The starting design is a nanobody set against the helices of a tetratricopeptide repeat protein from Cyanophyceae.

Target sequence: MGENELAKGNLETAEQFLKEALAKMKELGMTWHIAEANYELAVLERKRGNLELAQQHYQTAHQLFQQLGAAKDLEEIEKEWNAN

Starting nanobody: QVQLQESGGGLVQAGGSLRLSCAASGSKLGRYYMGWYRQAPGKQREFVAISYFGFVKYAGSVKGRFTISRDNAKNTVYLQMNSLEPEDTAVYYCNVGRIGNEYWGQGTQVTVSA

Here is the predicted structure of the unmutated complex.
């Protein structure tokens, strides 16, 4: 009971922080980090049931990793995403 | 799987300092968000600090006194706690993860005496 509510509060704190970090990464032009942060948000939103937003974040991460030529990163997120 | 081992807790007088460590094994922490939470007896676990790729955020009650940092070569995250007060007494938990896969340490006790 209390463990589930603590887990929910921790996830909300992490989500808010990741969104703040993403905004700063965009301001600074940190493209690889933007891709990674979008993937983390995709996993979060899918876990929360926000499937349309989750797919949007995933597509952004995938596109950025493609633009970067980050083949290992692409393979990793494709495996993780499609396994769910 | 990530396994976490906290250390560095103990008894300290008010005004003192402690440095907590959380060593991770099983995965490199470079891509993970990392944070510290604490739980005082009879209270809910509360946020203390979090870090992601050099960006940091602190709870208001500890800002200016606590500093989160990490050493990727040692796969370790730290919490430097300065100007400790009795109200900081709690079990401190390390938390690392990617949002879909969070890992928690078992906690380390910090006791601050007046």
């Amino acid at each position: 009971m209390g463990e589930n509510e603590l887990a929910k509060g921790n996830l909300e704190t992490a989500e808010q922080f990741l969104k703040e970090a993403l905004a700063k990464m965009k301001e600074l032009g940190m493209t690889w980090h933007i891709a990674e942060a979008n993937y983390e948000l995709a996993v979060l939103e899918r876990k929360r049931g926000n499937l349309e937003l989750a797919q949007q974040h995933y597509q952004t991460a995938h596109q950025l990793f493609q633009q970067l030529g980050a083949a290992k990163d692409l393979e990793e997120i494709e495996k993780e995403w499609n396994a769910n | 799987q990530v396994q976490l081992q906290e250390s560095g807790g103990g008894l300290v007088q008010a005004g003192g300092s402690l440095r907590l460590s959380c060593a991770a094994s099983g995965s490199k922490l470079g891509r993970y968000y990392m944070g510290w939470y604490r739980q005082a007896p009879g209270k809910q676990r509360e946020f203390v600090a979090i870090s992601y790729f050099g960006f940091v955020k602190y709870a208001g009650s500890v800002k200016g006194r606590f500093t989160i940092s990490r050493d990727n070569a040692k796969n370790t995250v730290y919490l430097q706690m300065n100007s400790l007060e009795p109200e900081d007494t709690a079990v401190y938990y390390c938390n690392v993860g990617r949002i879909g896969n969070e890992y928690w340490g078992q906690g380390t006790q910090v006791t601050v005496s007046a």

Numbering runs sequentially along each chain, without an antibody scheme. All structures and binding outcomes here are computer predictions, not measurements.

The binder's CDR2 lays I50, Y52, F53 and F55 over a largely hydrophobic stretch of the target that includes F17, M25 and W32, while binder K57 pairs with target E20. R31 in CDR1 and R98 in CDR3 form salt bridges to the target's acidic E36, E40, D73, E76 and E80. The CDR3 backbone hydrogen-bonds to target E40 and K47, and framework residues rest on target L6, N10 and T13.

## Round 1

I50G/F55Y/R98S is predicted to bind more weakly than the starting design, which is kept. No reliable pose emerges, so only the old contacts offer clues. Glycine removes the side chain lying on target A14 and F17, tyrosine adds a hydroxyl near target M25 and M30, and serine cannot replace the arginine's salt bridges. Any of these could contribute.

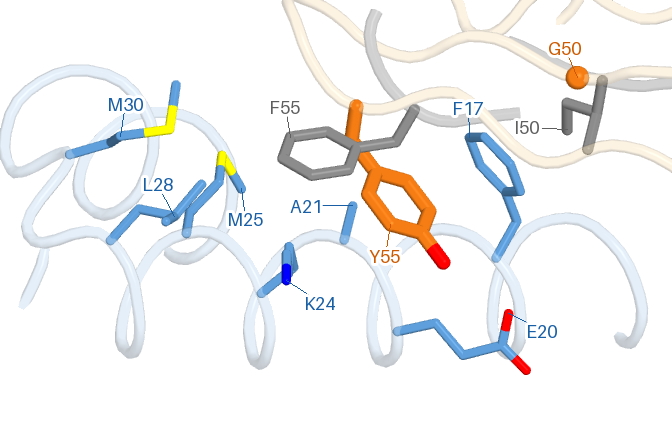
F55Y and I50G near target F17, K24 and M25, with old side chains gray, new ones orange and target residues blue. These views use one predicted model apiece and draw its polar contacts as dashes; some don't hold up in repeat predictions, and the text doesn't count them.

## Round 2

With Y33W/F55I/K57Y, predicted affinity is lower than for the starting design, and the variant is dropped. Its placement is uncertain. Tryptophan adds bulk by target A14, isoleucine offers less surface than the phenyl ring it replaces, and tyrosine gives up the charge that pairs with target E20.

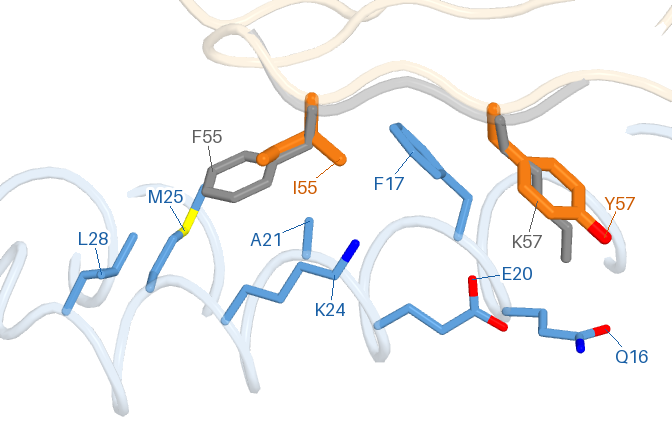
F55I and K57Y, overlaid on the earlier pose, near target F17, E20 and M25.

## Round 3

L29F/I99L is predicted to bind far more tightly and becomes the best design so far. Binder position 29 makes no steady target contact with either residue. Where I99 touched target L44, L99 lies against Y39, E40 and V43, keeping the backbone hydrogen bond to E40 and adding one to K47. Binder F55 also reaches target L28, though R98 loses its hold on E40. Leucine, branching farther from the backbone, may seat the loop better, but F29 could help indirectly.

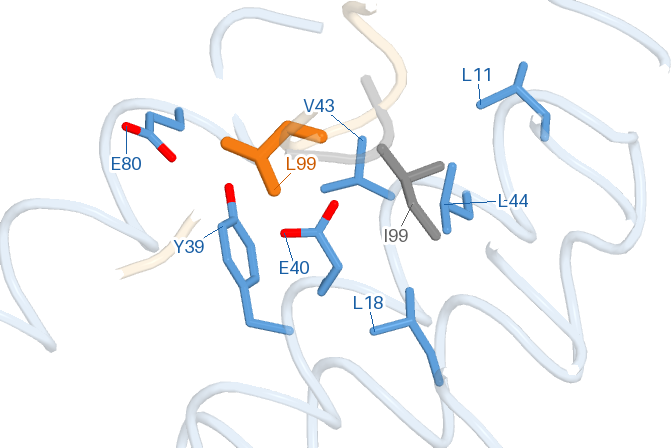
I99L among target Y39, E40, V43 and L44.

## Round 4

Y52F/L99I has much lower predicted affinity than the best design so far and is discarded. The model cannot place it with confidence. One substitution undoes the recent leucine, and the other removes the hydroxyl from a ring lying on target F17, L18 and M25. The starting design has a defined pose with I99, which casts some suspicion on Y52F without isolating it.

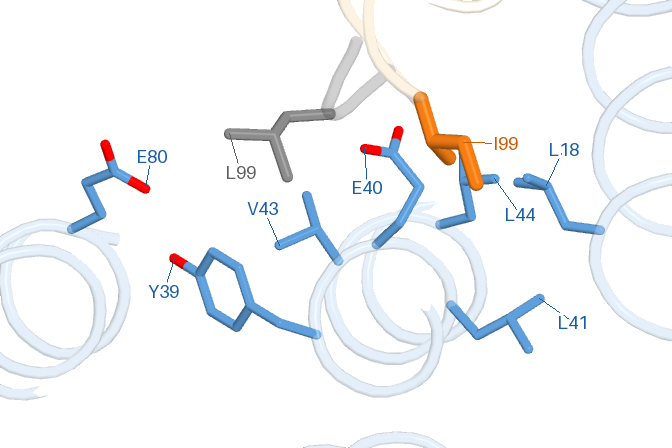
L99I, overlaid on the earlier pose, beside target Y39, E40 and V43.

## Round 5

G100F/N101D is predicted to bind much more weakly, so neither substitution stays. The new ring settles on target V43 and K47, where glycine only grazed the surface, and D101 just brushes target L11. Binder R98 regains target E40, but R31 stops packing on target W32 and E36. The ring may shift the binder, and added negative charge may be unwelcome on this acidic target.

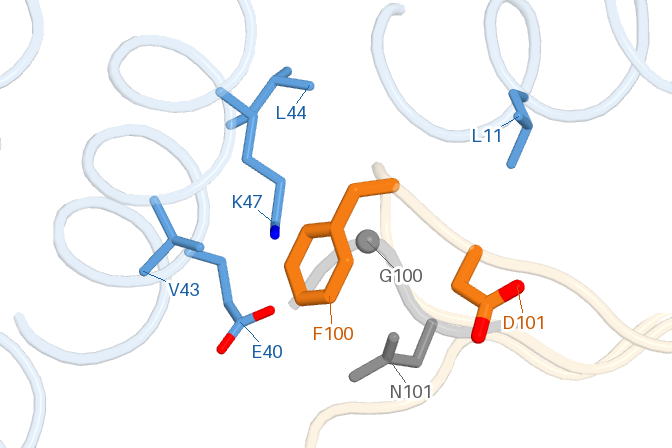
G100F and N101D near target L11, V43 and K47.

## Round 6

For R31V/Y52F/L99P, predicted affinity falls far below that of the round 3 design, which remains the reference. There is no dependable pose. Valine cannot form R31's salt bridges to target E36, D73 and E76, position 52 again loses its hydroxyl, and proline constrains CDR3 while removing a backbone NH.

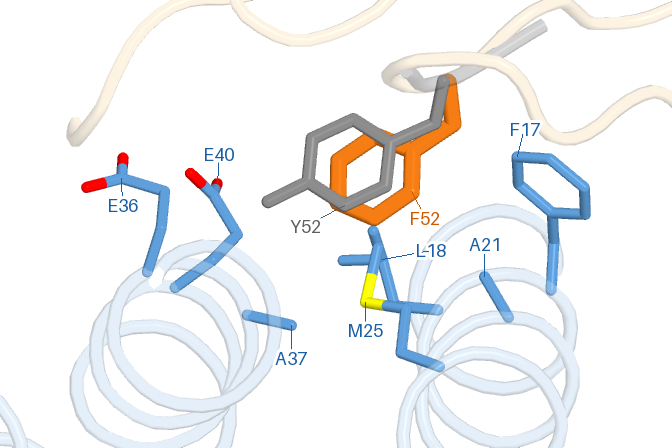
Y52F, overlaid on the earlier pose, near target F17, L18 and M25.

## Round 7

G30S/Y33I/M34A/E102R is predicted to bind more tightly, and all four substitutions carry forward. Binder positions 30 and 34 have no lasting target contact. I33 keeps target L18 while letting go of A14, which R102 now touches; the old glutamate lay on target N10 and L11. Binder K28 gains a salt bridge to target E76, and R98 recovers E40. Trading negative for positive charge plausibly suits this surface, though the credit cannot be divided.

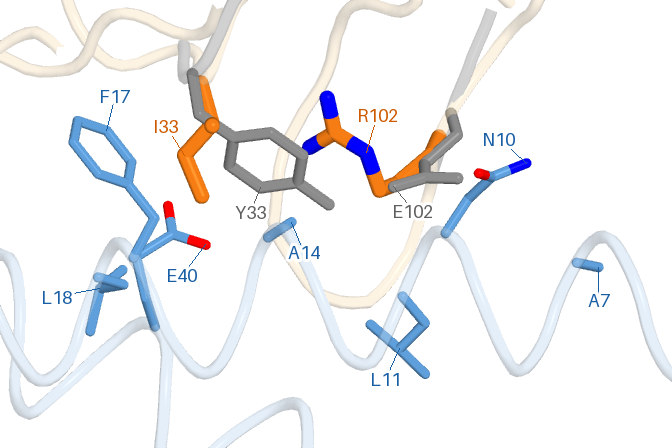
Y33I and E102R near target N10, L11, A14 and L18.

## Round 8

Predicted affinity is much lower with R31S/F55R/G100T, and the round 7 design stands. Serine is too short and uncharged to maintain R31's salt bridges. R55 still lies along target F17, A21 and K24 but misses M25 and M30. T100 packs against target V43, L44 and K47 without glycine's backbone hydrogen bond. The extra packing apparently cannot cover these losses.

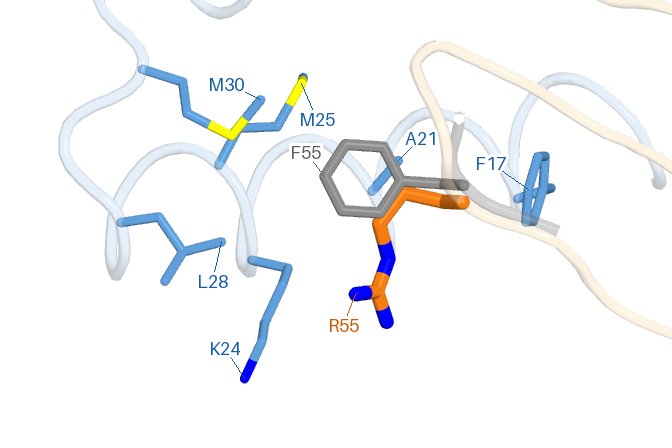
F55R beside target F17, A21, K24 and M25.

## Round 9

R31G/F53E/K57A/R98K is predicted to bind far more weakly and is set aside. No convincing pose is found. The variant deletes two positive side chains that formed salt bridges and replaces another with lysine. It also swaps the ring on target M25 and W32 for a glutamate, which would probably repel nearby target E36.

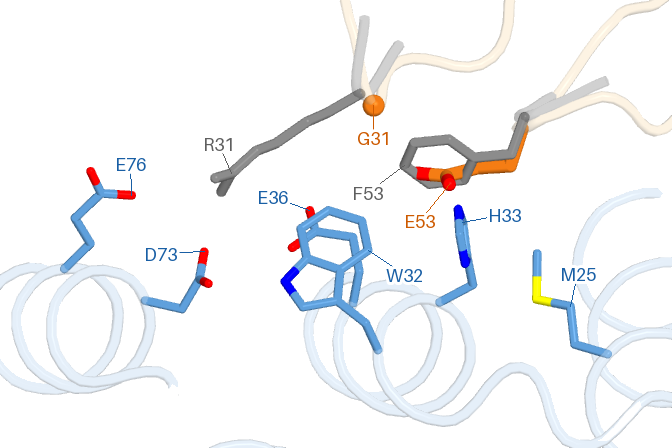
R31G and F53E, overlaid on the earlier pose, near target W32, E36 and D73.

## Round 10

F55M/G100S gives lower predicted affinity and is not kept. Methionine holds on to target A21, K24 and M25 but loses F17 and M30. S100 preserves the backbone hydrogen bond to target K47 and adds packing on V43. The likelier cost is therefore at binder position 55, where a flexible chain covers less than the flat ring.

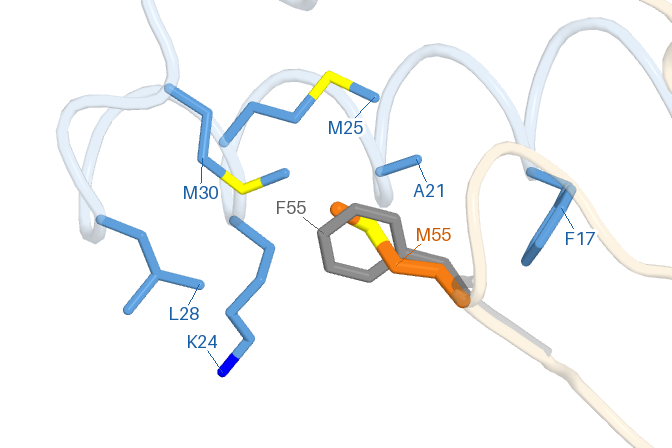
F55M among target F17, A21, M25 and M30.

## Round 11

K28Q/L99N/G100N leaves predicted affinity about the same, so the round 7 design continues. Glutamine gives up the salt bridge to target E76. In the round 7 design, L99 nestles among target L11, A14, E15, L18, E40 and L44, whereas N99 lies on Y39 and hydrogen-bonds to E80. The backbone bonds to target E40 and K47 both survive. New polar contact may offset lost packing, suggesting that position 99 need not be hydrophobic.

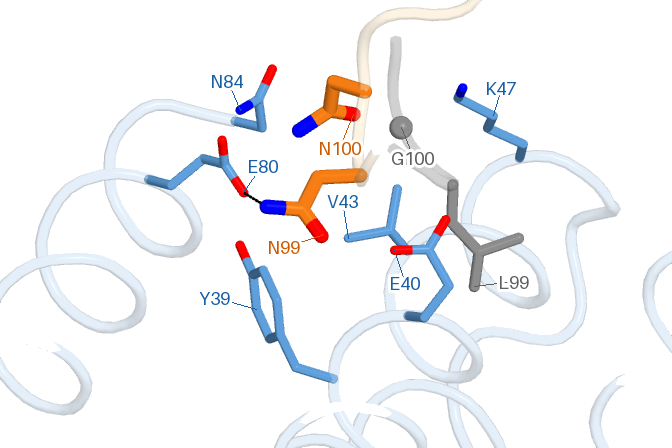
L99N and G100N near target Y39, E40, K47 and E80, with the old binder overlaid on the new pose.

## Round 12

R31N/L99Y is predicted to bind much more weakly and goes no further. N31 only skims target E36, with none of arginine's salt bridges, and binder K28 loses target E76 too. Y99 keeps the backbone bond to target E40 but lies on Y39 and E80. Since N99 makes a similar move at no net cost, losing R31 looks the likelier cause, though tyrosine's bulk may contribute.

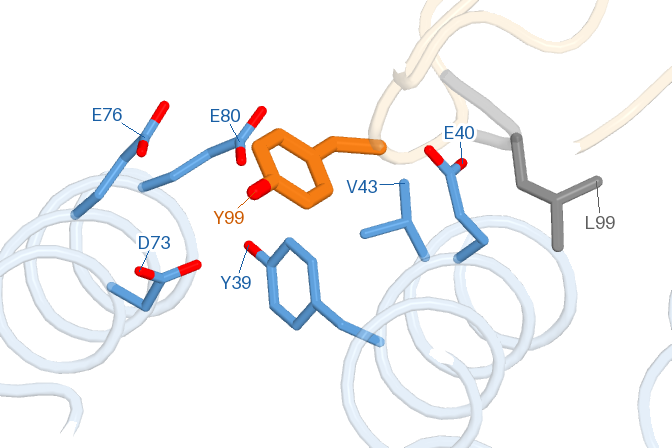
L99Y near target Y39, E40 and E80, with the old binder overlaid on the new pose.

## Round 13

Y52I/K57H has far lower predicted affinity, leaving the best design so far unchanged. The binder's position cannot be pinned down. Isoleucine removes the ring that spanned target F17, L18 and M25, and histidine, shorter and mostly neutral, is a poor stand-in for the lysine paired with target E20.

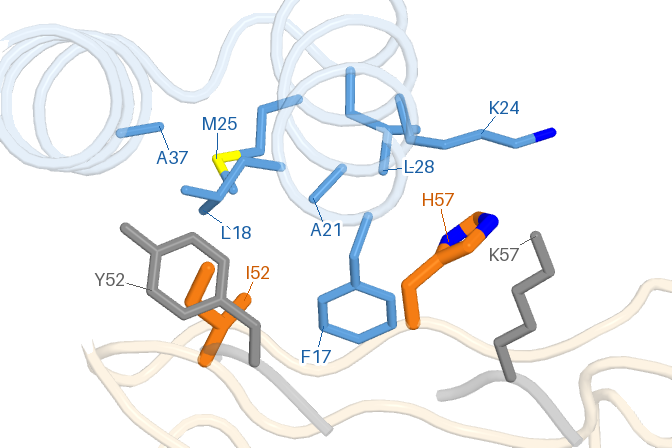
Y52I and K57H near target F17, L18 and M25.

## Round 14

With K28I/I50V/F53Y/N101R, binding is predicted to be much weaker, and the variant is dropped. I28 loses the salt bridge to target E76, and V50 keeps F17 but no longer reaches A14. Y53 gains a hydrogen bond to target E36 while leaving W32. Binder R31 loses target D73, although R98 picks up E80. R101 finds no steady partner, so extra positive charge does not automatically yield a contact.

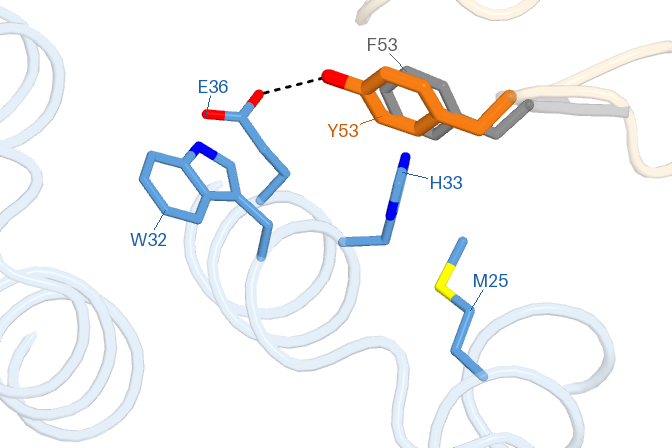
F53Y among target M25, W32, H33 and E36.

## Round 15

G54E/V56T/G100A is predicted to bind more tightly and takes over as the best design so far. E54 only brushes target M30 and H33, and T56, like valine, just grazes F17. Alanine adds packing on target V43 and L44 while retaining the backbone bond to K47. Binder I33 also gains target A14, and N95 meets N10. A methyl group filling a small gap is the most visible explanation, though it is not tested alone.

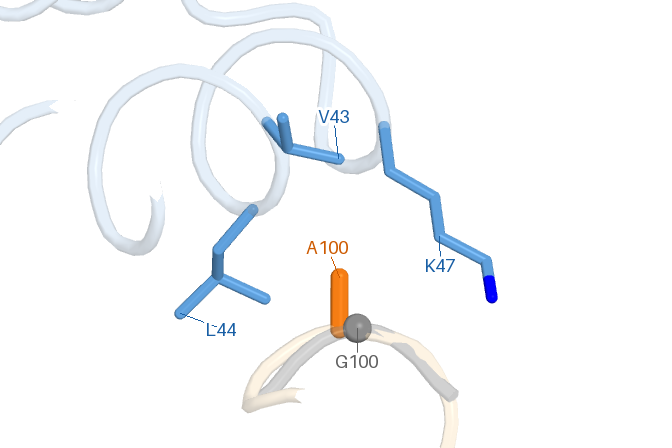
G100A beside target V43, L44 and K47.

## Round 16

Predicted affinity is lower for R31Y/F55W/A100M than for the round 15 design, which stays. Y31 packs on target W32 and E36 and hydrogen-bonds to D73, but forms no salt bridges. W55 touches the same target residues as phenylalanine. M100 reaches more surface yet loses the backbone bond to target K47, and binder L99 slips off target L18 and L41. Larger side chains seem not to make up for the lost interactions.

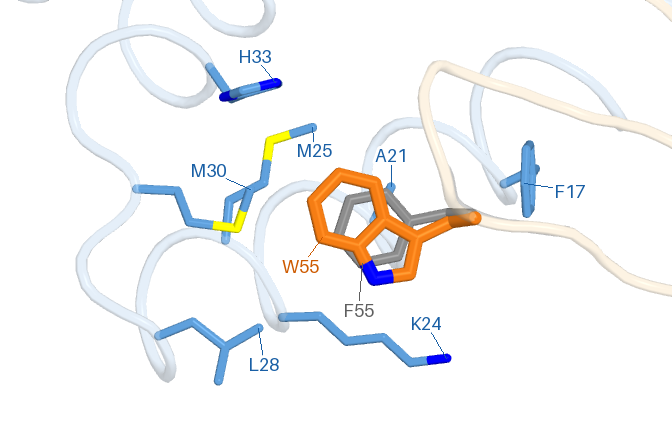
F55W among target F17, A21, K24, M25 and M30.

## Round 17

R31K/F53R/E54L is predicted to bind far more weakly and is discarded. Lysine keeps only the salt bridge to target E76, suggesting that arginine's broad guanidinium group matters beyond its charge. R53 pairs with target E36 but abandons M25 and W32, while binder R98 loses E36. L54 makes no consistent contact.

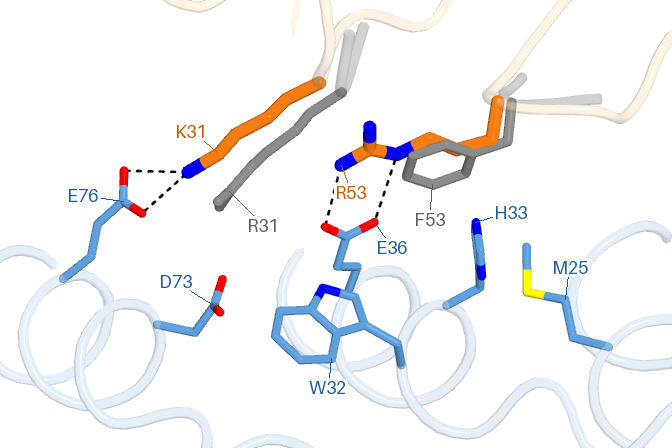
R31K and F53R near target W32, E36, D73 and E76.

## Round 18

F53S/A100W has much lower predicted affinity and is not adopted. Serine hydrogen-bonds to target H33 but leaves the ring's packing unreplaced. W100 lies on target E40, V43 and K47 without the backbone bond. Binder I33 loses target A14 and L18, and R98 trades target E36 for E80, hinting that the disturbance spreads across the interface.

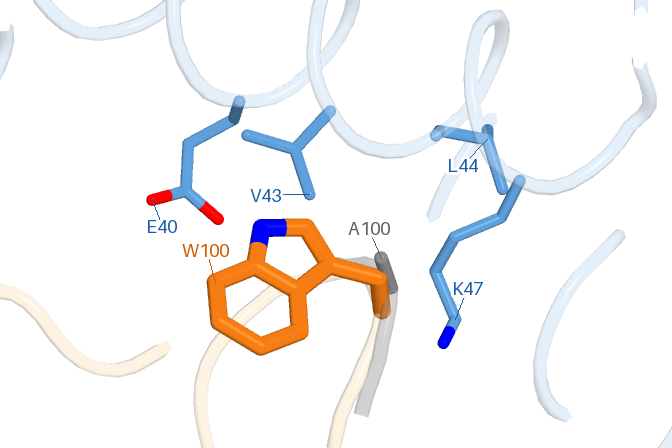
A100W near target E40, V43, L44 and K47.

## What this target wants

The best design overall comes from round 15 and carries L29F/G30S/Y33I/M34A/G54E/V56T/I99L/G100A/E102R. It is predicted to bind far more tightly than the start, with a confidently modelled interface.

Final nanobody: QVQLQESGGGLVQAGGSLRLSCAASGSKFSRYIAGWYRQAPGKQREFVAISYFEFTKYAGSVKGRFTISRDNAKNTVYLQMNSLEPEDTAVYYCNVGRLANRYWGQGTQVTVSA

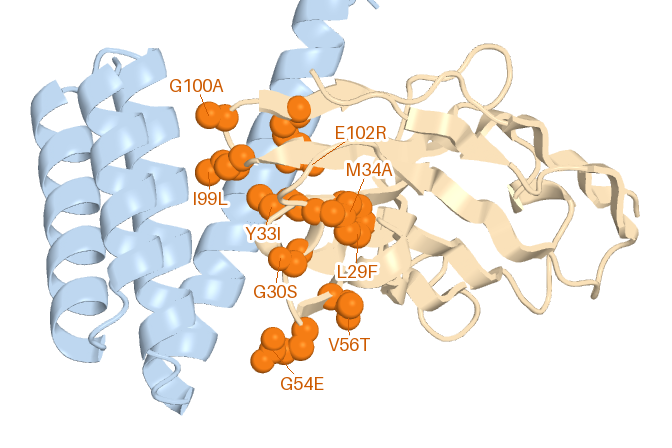
The final complex, with the target pale blue, the binder pale orange and side chains that differ from the start as orange spheres.

Because substitutions always come in groups, individual preferences are inferences. The predictions favor an aromatic CDR2, with Y52, F53 and F55 covering the target's F17, L18, M25, W32 and M30, supported by binder I50 and I33 around target A14. They also favor well-placed positive charge: binder R31 against target E36, D73 and E76, R98 against E36 and E40, and K57 against E20. Every variant replacing one of these charged residues or aromatic rings has lower predicted affinity.

In CDR3, the predictions favor backbone hydrogen bonds to target E40 and K47, with leucine at binder position 99 and alanine at 100, though asparagines appear tolerable at both. They argue against bulky or beta-branched residues at 100, against trading the CDR2 rings for small or charged side chains, and against giving up arginine at 31, even for lysine.